Researcher: The surface this nanobody covers is mostly helical, with an adjoining loop and a bit of strand, on a glycosyltransferase family 2 protein from Pseudomonas viridiflava.

The target is: RIEYLHPERPLVSIIITTHDQLAALERCVDSLLSNTSYLNYEVLIVDKASETPEAQAWFAAMGQLGTQKLRIFTLSETGSVATAQNMAAREARGDYLVMLSPHSIIH

The starting nanobody is: QVQLVESGGGLVQPGGRLRLSCAASGFTSNIRVMQWYRQSPGTERELVAAISISSGLTDYGDSVKGRFTISRDNAKTTVYLEMNSLKPEDTATYYCSAYDGLKRYWGRGTQVTVSS

Modelled complex:
Amino acid sequence: RIEYLHPERPLVSIIITTHDQLAALERCVDSLLSNTSYLNYEVLIVDKASETPEAQAWFAAMGQLGTQKLRIFTLSETGSVATAQNMAAREARGDYLVMLSPHSIIH
Amino acid sequence: QVQLVESGGGLVQPGGRLRLSCAASGFTSNIRVMQWYRQSPGTERELVAAISISSGLTDYGDSVKGRFTISRDNAKTTVYLEMNSLKPEDTATYYCSAYDGLKRYWGRGTQVTVSS
């Protein structure tokens, strides 16, 4: 294990990948933003070519939010979870990565 | 049709405060993001603040961070822009915008003038 000098509050990149499943995704994101006491994080969401118009509209709208706190990446094809996670990891700015299921609820 | 009505603009001295409101009406259930933009004569329209209606996540333009706050009511039909420590550079027409992921809607704008 490599031990680093940690910043006082290291940045955490939270990666969520999903295909459709908008209701679960919304609950997950709402719980994360509402209930996480650790403040130094970013959220990366990978849309694995969602097909429902509602999901597509959600991703388009959230992508128009100009925040670095939550970034949207849309893939043109449905691929494996691992491929989507690796793509997001390359874009991540955090010192640590967390892979979070869209079905997760933060309490 | 979504209709957006801004209010709260006016004349204020430097260092002053204003609160803008944007009431959304019509078919609003699909609105996901609401935003404030502003435009001064001879400039491009500039994003001031944004809020996700469902999650409450916000973002701000660099020139207003720490001075302006966007918020929404519990019914998610009205958004507000609290403007503190106003400067002459904040003088502009302020527009409310709503976006559902497919179509963007605009209000008619409200004038804010910061002058001594």

What holds them together?

Modeller: All structures and outcomes here are computed predictions, with no binding measured. Numbering runs sequentially along each chain, without an antibody scheme.

In the binder's CDR1, Arg32 forms a salt bridge with target Glu26 and rests against Trp58 and Ala61, while Val33 also meets Ala61. In CDR2, Ser52 touches target Met62, Leu57 lies against Leu33, Lys69 and Leu70, and Asp59 meets Gly66. CDR3 reaches target Ala61 and Gln64. Each variant is compared with the parent sequence, the best design so far.

Researcher: Binder Tyr99, in CDR3, lies against target Ala61 and Gln64. Does Tyr99 to Arg make the binder stick better?

Modeller: No, predicted binding is far worse, and no reliable pose emerges. A flexible, charged chain probably cannot replace the ring's packing.

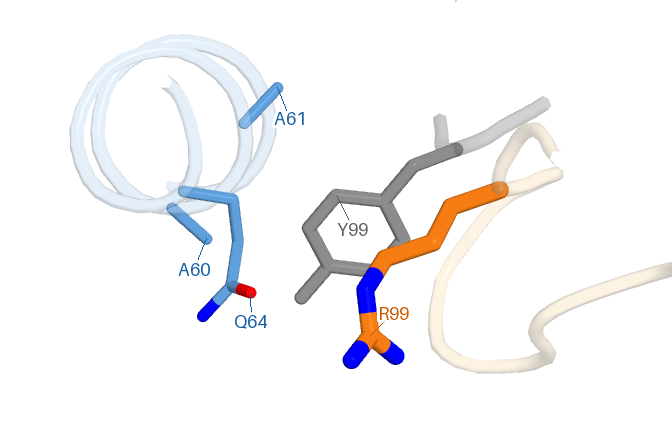
Tyr99 (gray) to Arg (orange), overlaid on the parent's pose, with target Ala60, Ala61 and Gln64 in blue. In every panel, a dashed line is a polar contact in that particular model; the discussion ignores those that don't recur across predictions.

Researcher: Binder Ser52 touches target Met62. Ser52 to Val would impair recognition: true?

Modeller: True, predicted recognition suffers, and the binder's placement becomes uncertain. The site may be too tight for a branched side chain.

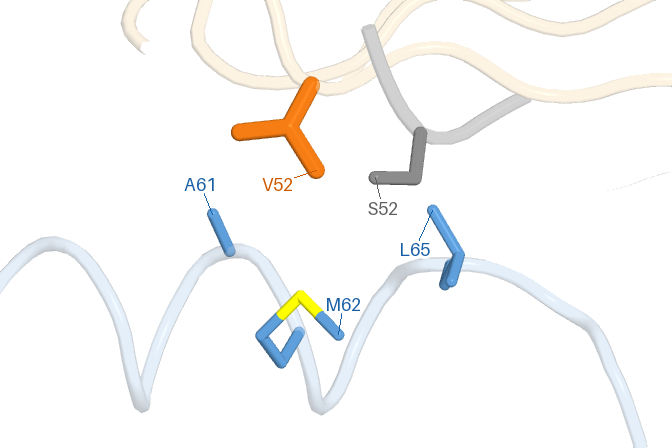
Ser52 to Val, with target Ala61, Met62 and Leu65.

Researcher: Is Tyr99 to His, keeping a ring beside target Ala61 and Gln64, an upgrade?

Modeller: No, a large predicted downgrade, without a dependable pose. Histidine's smaller, more polar ring may cover the helix poorly.

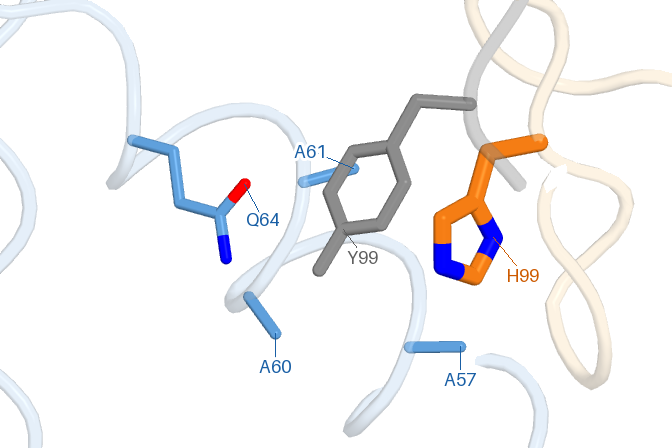
Tyr99 to His, with target Ala57, Ala60, Ala61 and Gln64.

Researcher: Ala50, in CDR2, grazes target Leu65. Would the Ala50 to Gly variant be preferred over the parent sequence?

Modeller: Yes, it is predicted to bind far better, and becomes the parent sequence. Glycine still only grazes Leu65, but binder Gln35 gains a hydrogen bond to the backbone of target Gln64. Removing the methyl may let the surfaces settle together.

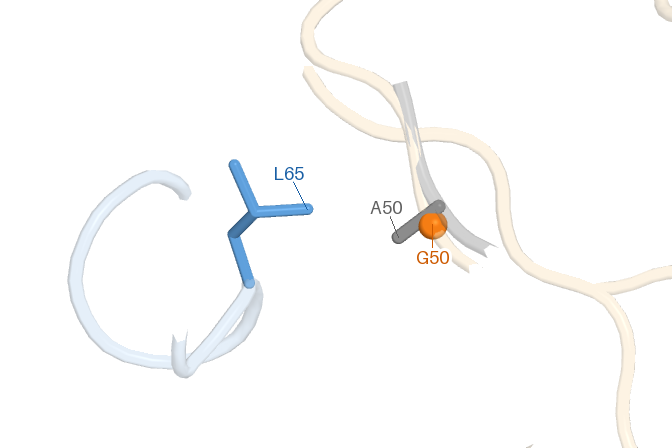
Ala50 to Gly, with target Leu65.

Researcher: Arg104, in CDR3, hydrogen-bonds to target Gln64. Does Arg104 to Trp strengthen or weaken the complex?

Modeller: It greatly weakens the modelled complex, leaving the pose unresolved. A bulky, rigid indole probably suits this polar contact badly.

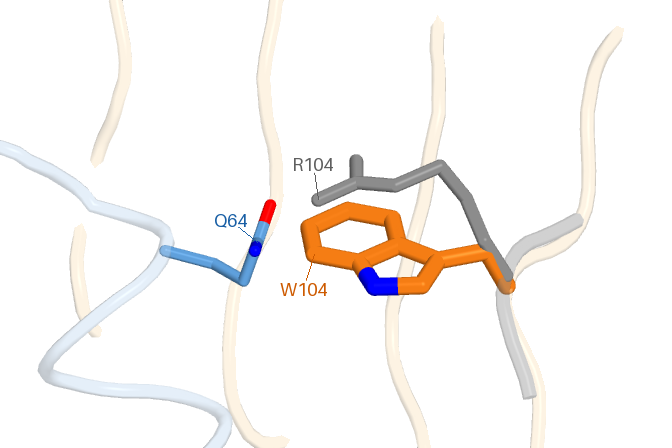
Arg104 to Trp, overlaid on the parent's pose, with target Gln64.

Researcher: Gly101, in CDR3, skims target Ala57, Ala60 and Ala61. Estimate whether Gly101 to Pro improves, impairs or maintains binding.

Modeller: It is expected to impair binding severely, and no convincing pose appears. Proline may crowd the helix or restrict the loop's backbone.

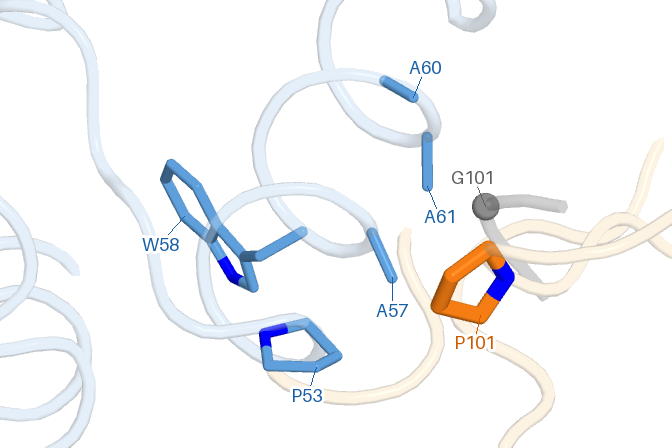
Gly101 to Pro, overlaid on the parent's pose, with target residues including Ala57, Ala60 and Ala61.

Researcher: Binder Tyr99 now covers target Ala60 as well as Ala61 and Gln64. Does Tyr99 to Pro improve the grip?

Modeller: No, computed binding is much worse, with no trustworthy placement. Proline likely sacrifices the broad packing face and may distort the backbone.

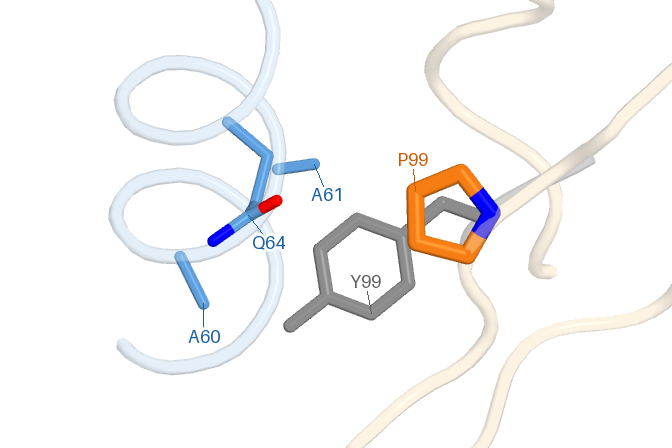
Tyr99 to Pro, overlaid on the parent's pose, with target Ala60, Ala61 and Gln64.

Researcher: Ser54, in CDR2, lightly touches target Glu26 and Asp30. Is it true that Ser54 to Asp would impair recognition?

Modeller: True, predicted recognition falls sharply. The new carboxylate sits close to Glu26, so repulsion between negative charges is the likely cause.

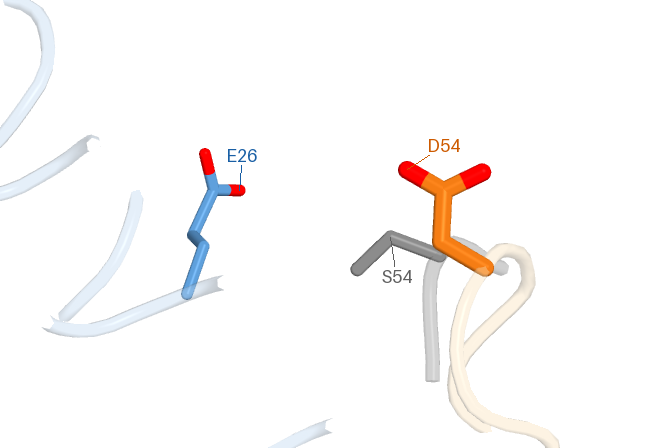
Ser54 to Asp, with target Glu26.

Researcher: Is Arg104 to Asn, at the hydrogen bond to target Gln64, an upgrade?

Modeller: Yes, a predicted upgrade, and it joins the parent sequence. Asn104 keeps that bond, and binder Gln35 gains a further hydrogen bond to Gln64. A compact amide may leave room for both binder residues to engage it.

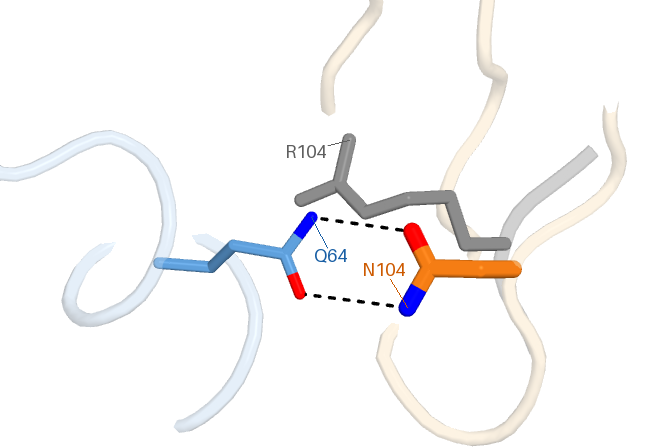
Arg104 to Asn, with target Gln64.

Researcher: Binder Tyr99 still meets target Ala60, Ala61 and Gln64. Would Tyr99 to Arg be preferred in this new background?

Modeller: No, the parent sequence is predicted to bind far better. The pose is again uncertain, suggesting that the added hydrogen bonds cannot make up for the ring.

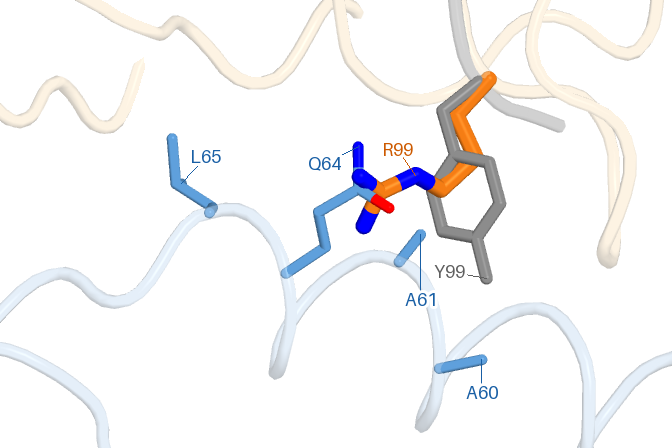
Tyr99 to Arg, overlaid on the parent's pose, with target Ala60, Ala61, Gln64 and Leu65.

Researcher: Asp100, in CDR3, only brushes target Ala57. Does Asp100 to Ser strengthen or weaken the complex?

Modeller: It weakens the predicted complex greatly, and no clear pose remains. So faint a contact does not explain the loss.

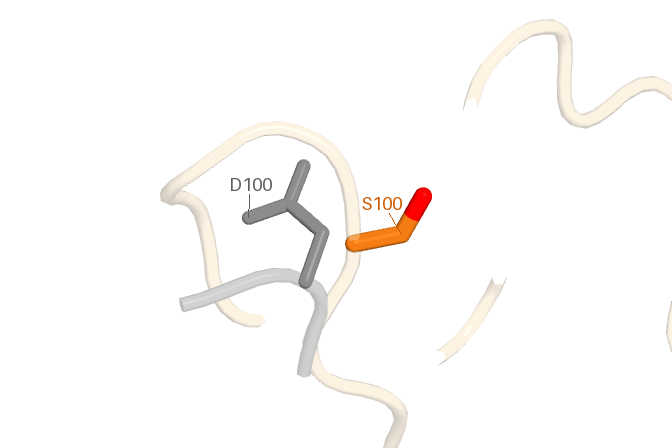
Asp100 to Ser, overlaid on the parent's pose, with no target residue near enough to draw.

Researcher: What is your estimate for Ser52 to Asn, where the serine rests against target Met62?

Modeller: It is expected to impair binding badly, with the binder's position unsettled. Asparagine is polar like serine, so size may be the problem it shares with valine.

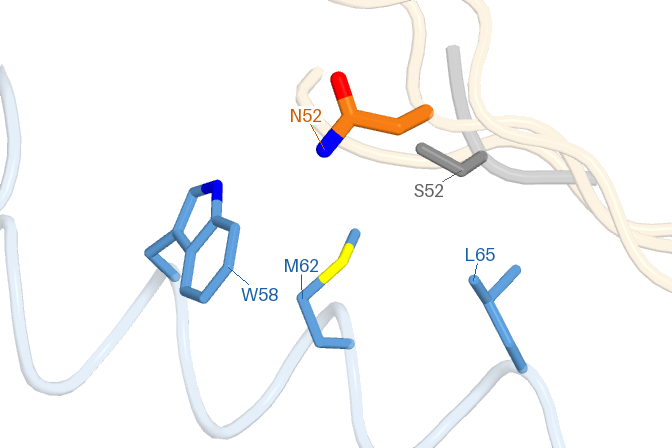
Ser52 to Asn, with target Trp58, Met62 and Leu65.

Researcher: Binder Gly101 makes little contact with target Ala57, Ala60 and Ala61. Does Gly101 to Trp make the binder stick better?

Modeller: No, modelled binding is far worse, and the variant lacks a credible pose. There is probably no room for an indole against the helix.

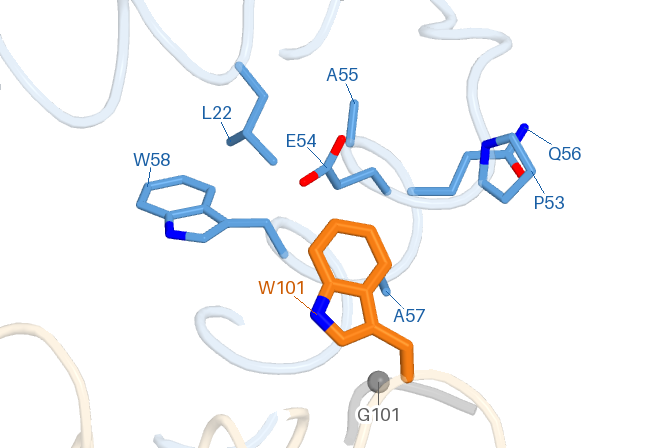
Gly101 to Trp, overlaid on the parent's pose, with target residues including Leu22, Glu54, Ala57 and Trp58.

Researcher: Tyr99 to Gln, replacing the ring on target Ala60, Ala61 and Gln64, would impair recognition. True?

Modeller: True, and heavily so in the prediction. Glutamine keeps the Gln64 contact but loses the alanines, and binder Thr58 loses a backbone hydrogen bond to target Thr67. The ring may help seat the whole binder.

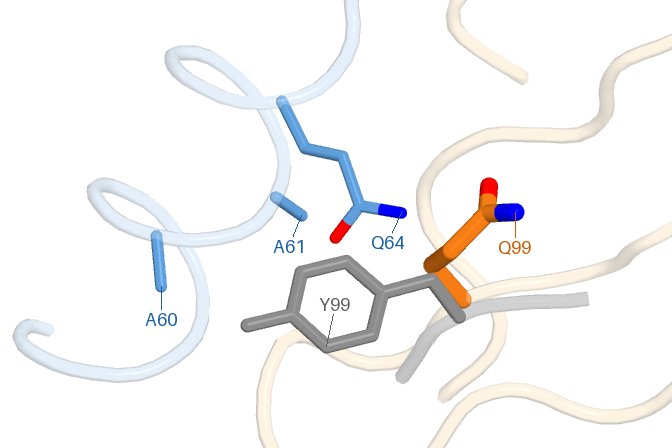
Tyr99 to Gln, with target Ala60, Ala61 and Gln64.

Researcher: Ser55, in CDR2, just reaches target Leu33. Is Ser55 to Asn an upgrade?

Modeller: Yes, a computed upgrade, carried into the parent sequence. Asn55 nestles against Leu33, so its extra length probably turns a marginal contact into useful packing.

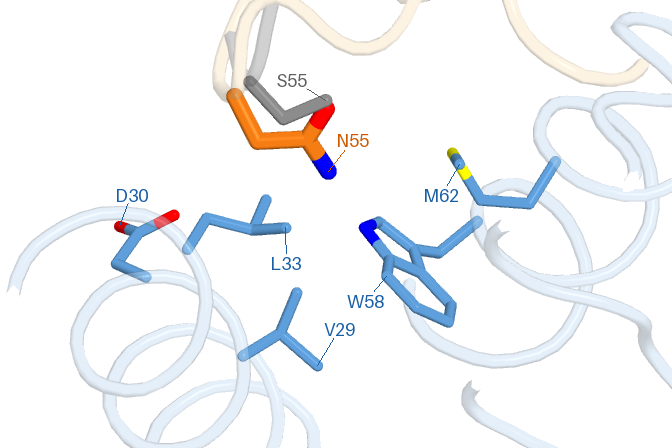
Ser55 to Asn, with target residues including Val29, Asp30 and Leu33.

Researcher: Would Gly101 to Ile be preferred, where the glycine skirts target Ala57, Ala60 and Ala61?

Modeller: No, the parent sequence has far better predicted binding. Isoleucine does press against Ala57 and Ala60, and binder Val33 and Asp59 gain contacts with target Gln64 and Leu65, respectively. But binder Arg32 loses its packing against target Ala57 and Trp58, as does binder Tyr99 against Ala60. The added bulk seems to displace more valuable contacts.

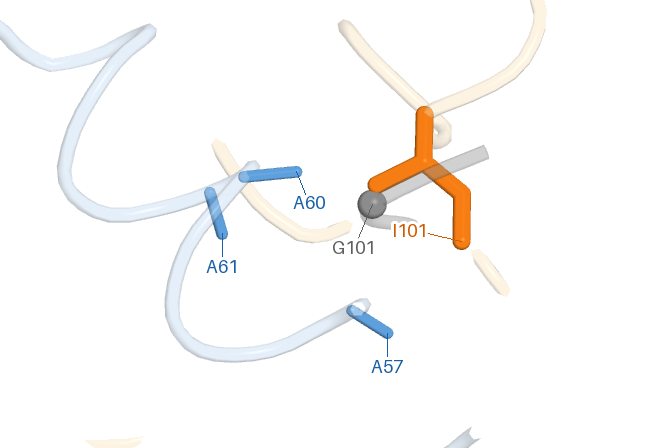
Gly101 to Ile, with target Ala57, Ala60 and Ala61.

Researcher: Binder Ser52 now only grazes target Met62 and Leu65. Does Ser52 to Leu strengthen or weaken the complex?

Modeller: It greatly weakens the modelled complex. The new leucine lies against Met62, and binder Leu57 gains contact with target Leu65. However, binder Arg32 comes off target Trp58, and binder Thr58 loses its backbone bond to target Thr67. A larger residue here probably shifts the binder's seating.

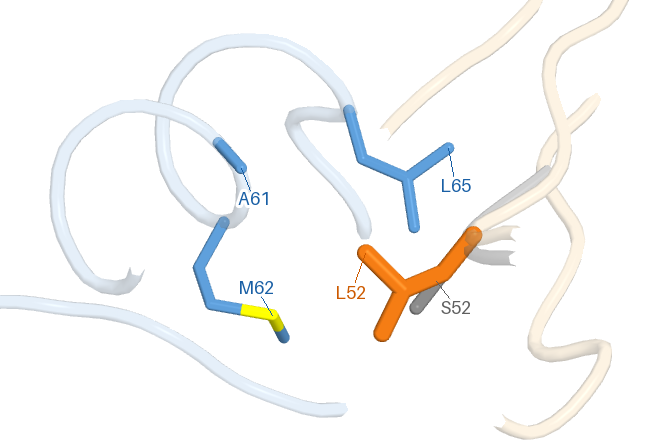
Ser52 to Leu, with target Ala61, Met62 and Leu65.

Researcher: Which design comes out best?

Modeller: The one carrying the mutations Ala50 to Gly, Ser55 to Asn and Arg104 to Asn. It is predicted to bind far better than the start, and its interface is modelled with confidence.

Its sequence is: QVQLVESGGGLVQPGGRLRLSCAASGFTSNIRVMQWYRQSPGTERELVAGISISNGLTDYGDSVKGRFTISRDNAKTTVYLEMNSLKPEDTATYYCSAYDGLKNYWGRGTQVTVSS

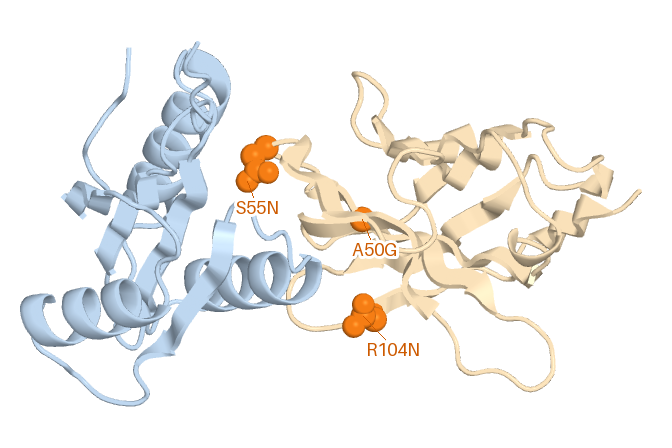
The final complex, with the target pale blue, the binder pale orange and the side chains that differ from the start as orange spheres.

Researcher: What does this target want from a binder?

Modeller: The predictions favor a close fit against its alanine-rich helix, with binder Tyr99 covering target Ala60, Ala61 and Gln64, and the amides of binder Gln35 and Asn104 hydrogen-bonding to Gln64. Binder Arg32 and Val33 add packing along that helix, although the starting salt bridge is absent from the final interface. In CDR2, Asn55 and Leu57 meet target Leu33, while Leu57, Asp59 and the backbone of Thr58 hold the target loop around Thr67. Of these binder positions, only 55, 99 and 104 are tested by mutation.

The predictions also favor small residues where the fit looks tight: glycine at binder positions 50 and 101, and serine at 52. They argue against replacing binder Tyr99, swapping Asp100 for serine, putting tryptophan at 104, or placing a negative charge at 54 beside target Glu26. Bulk at 52 or 101 is disfavored even when it makes new contacts, apparently because it costs existing ones elsewhere.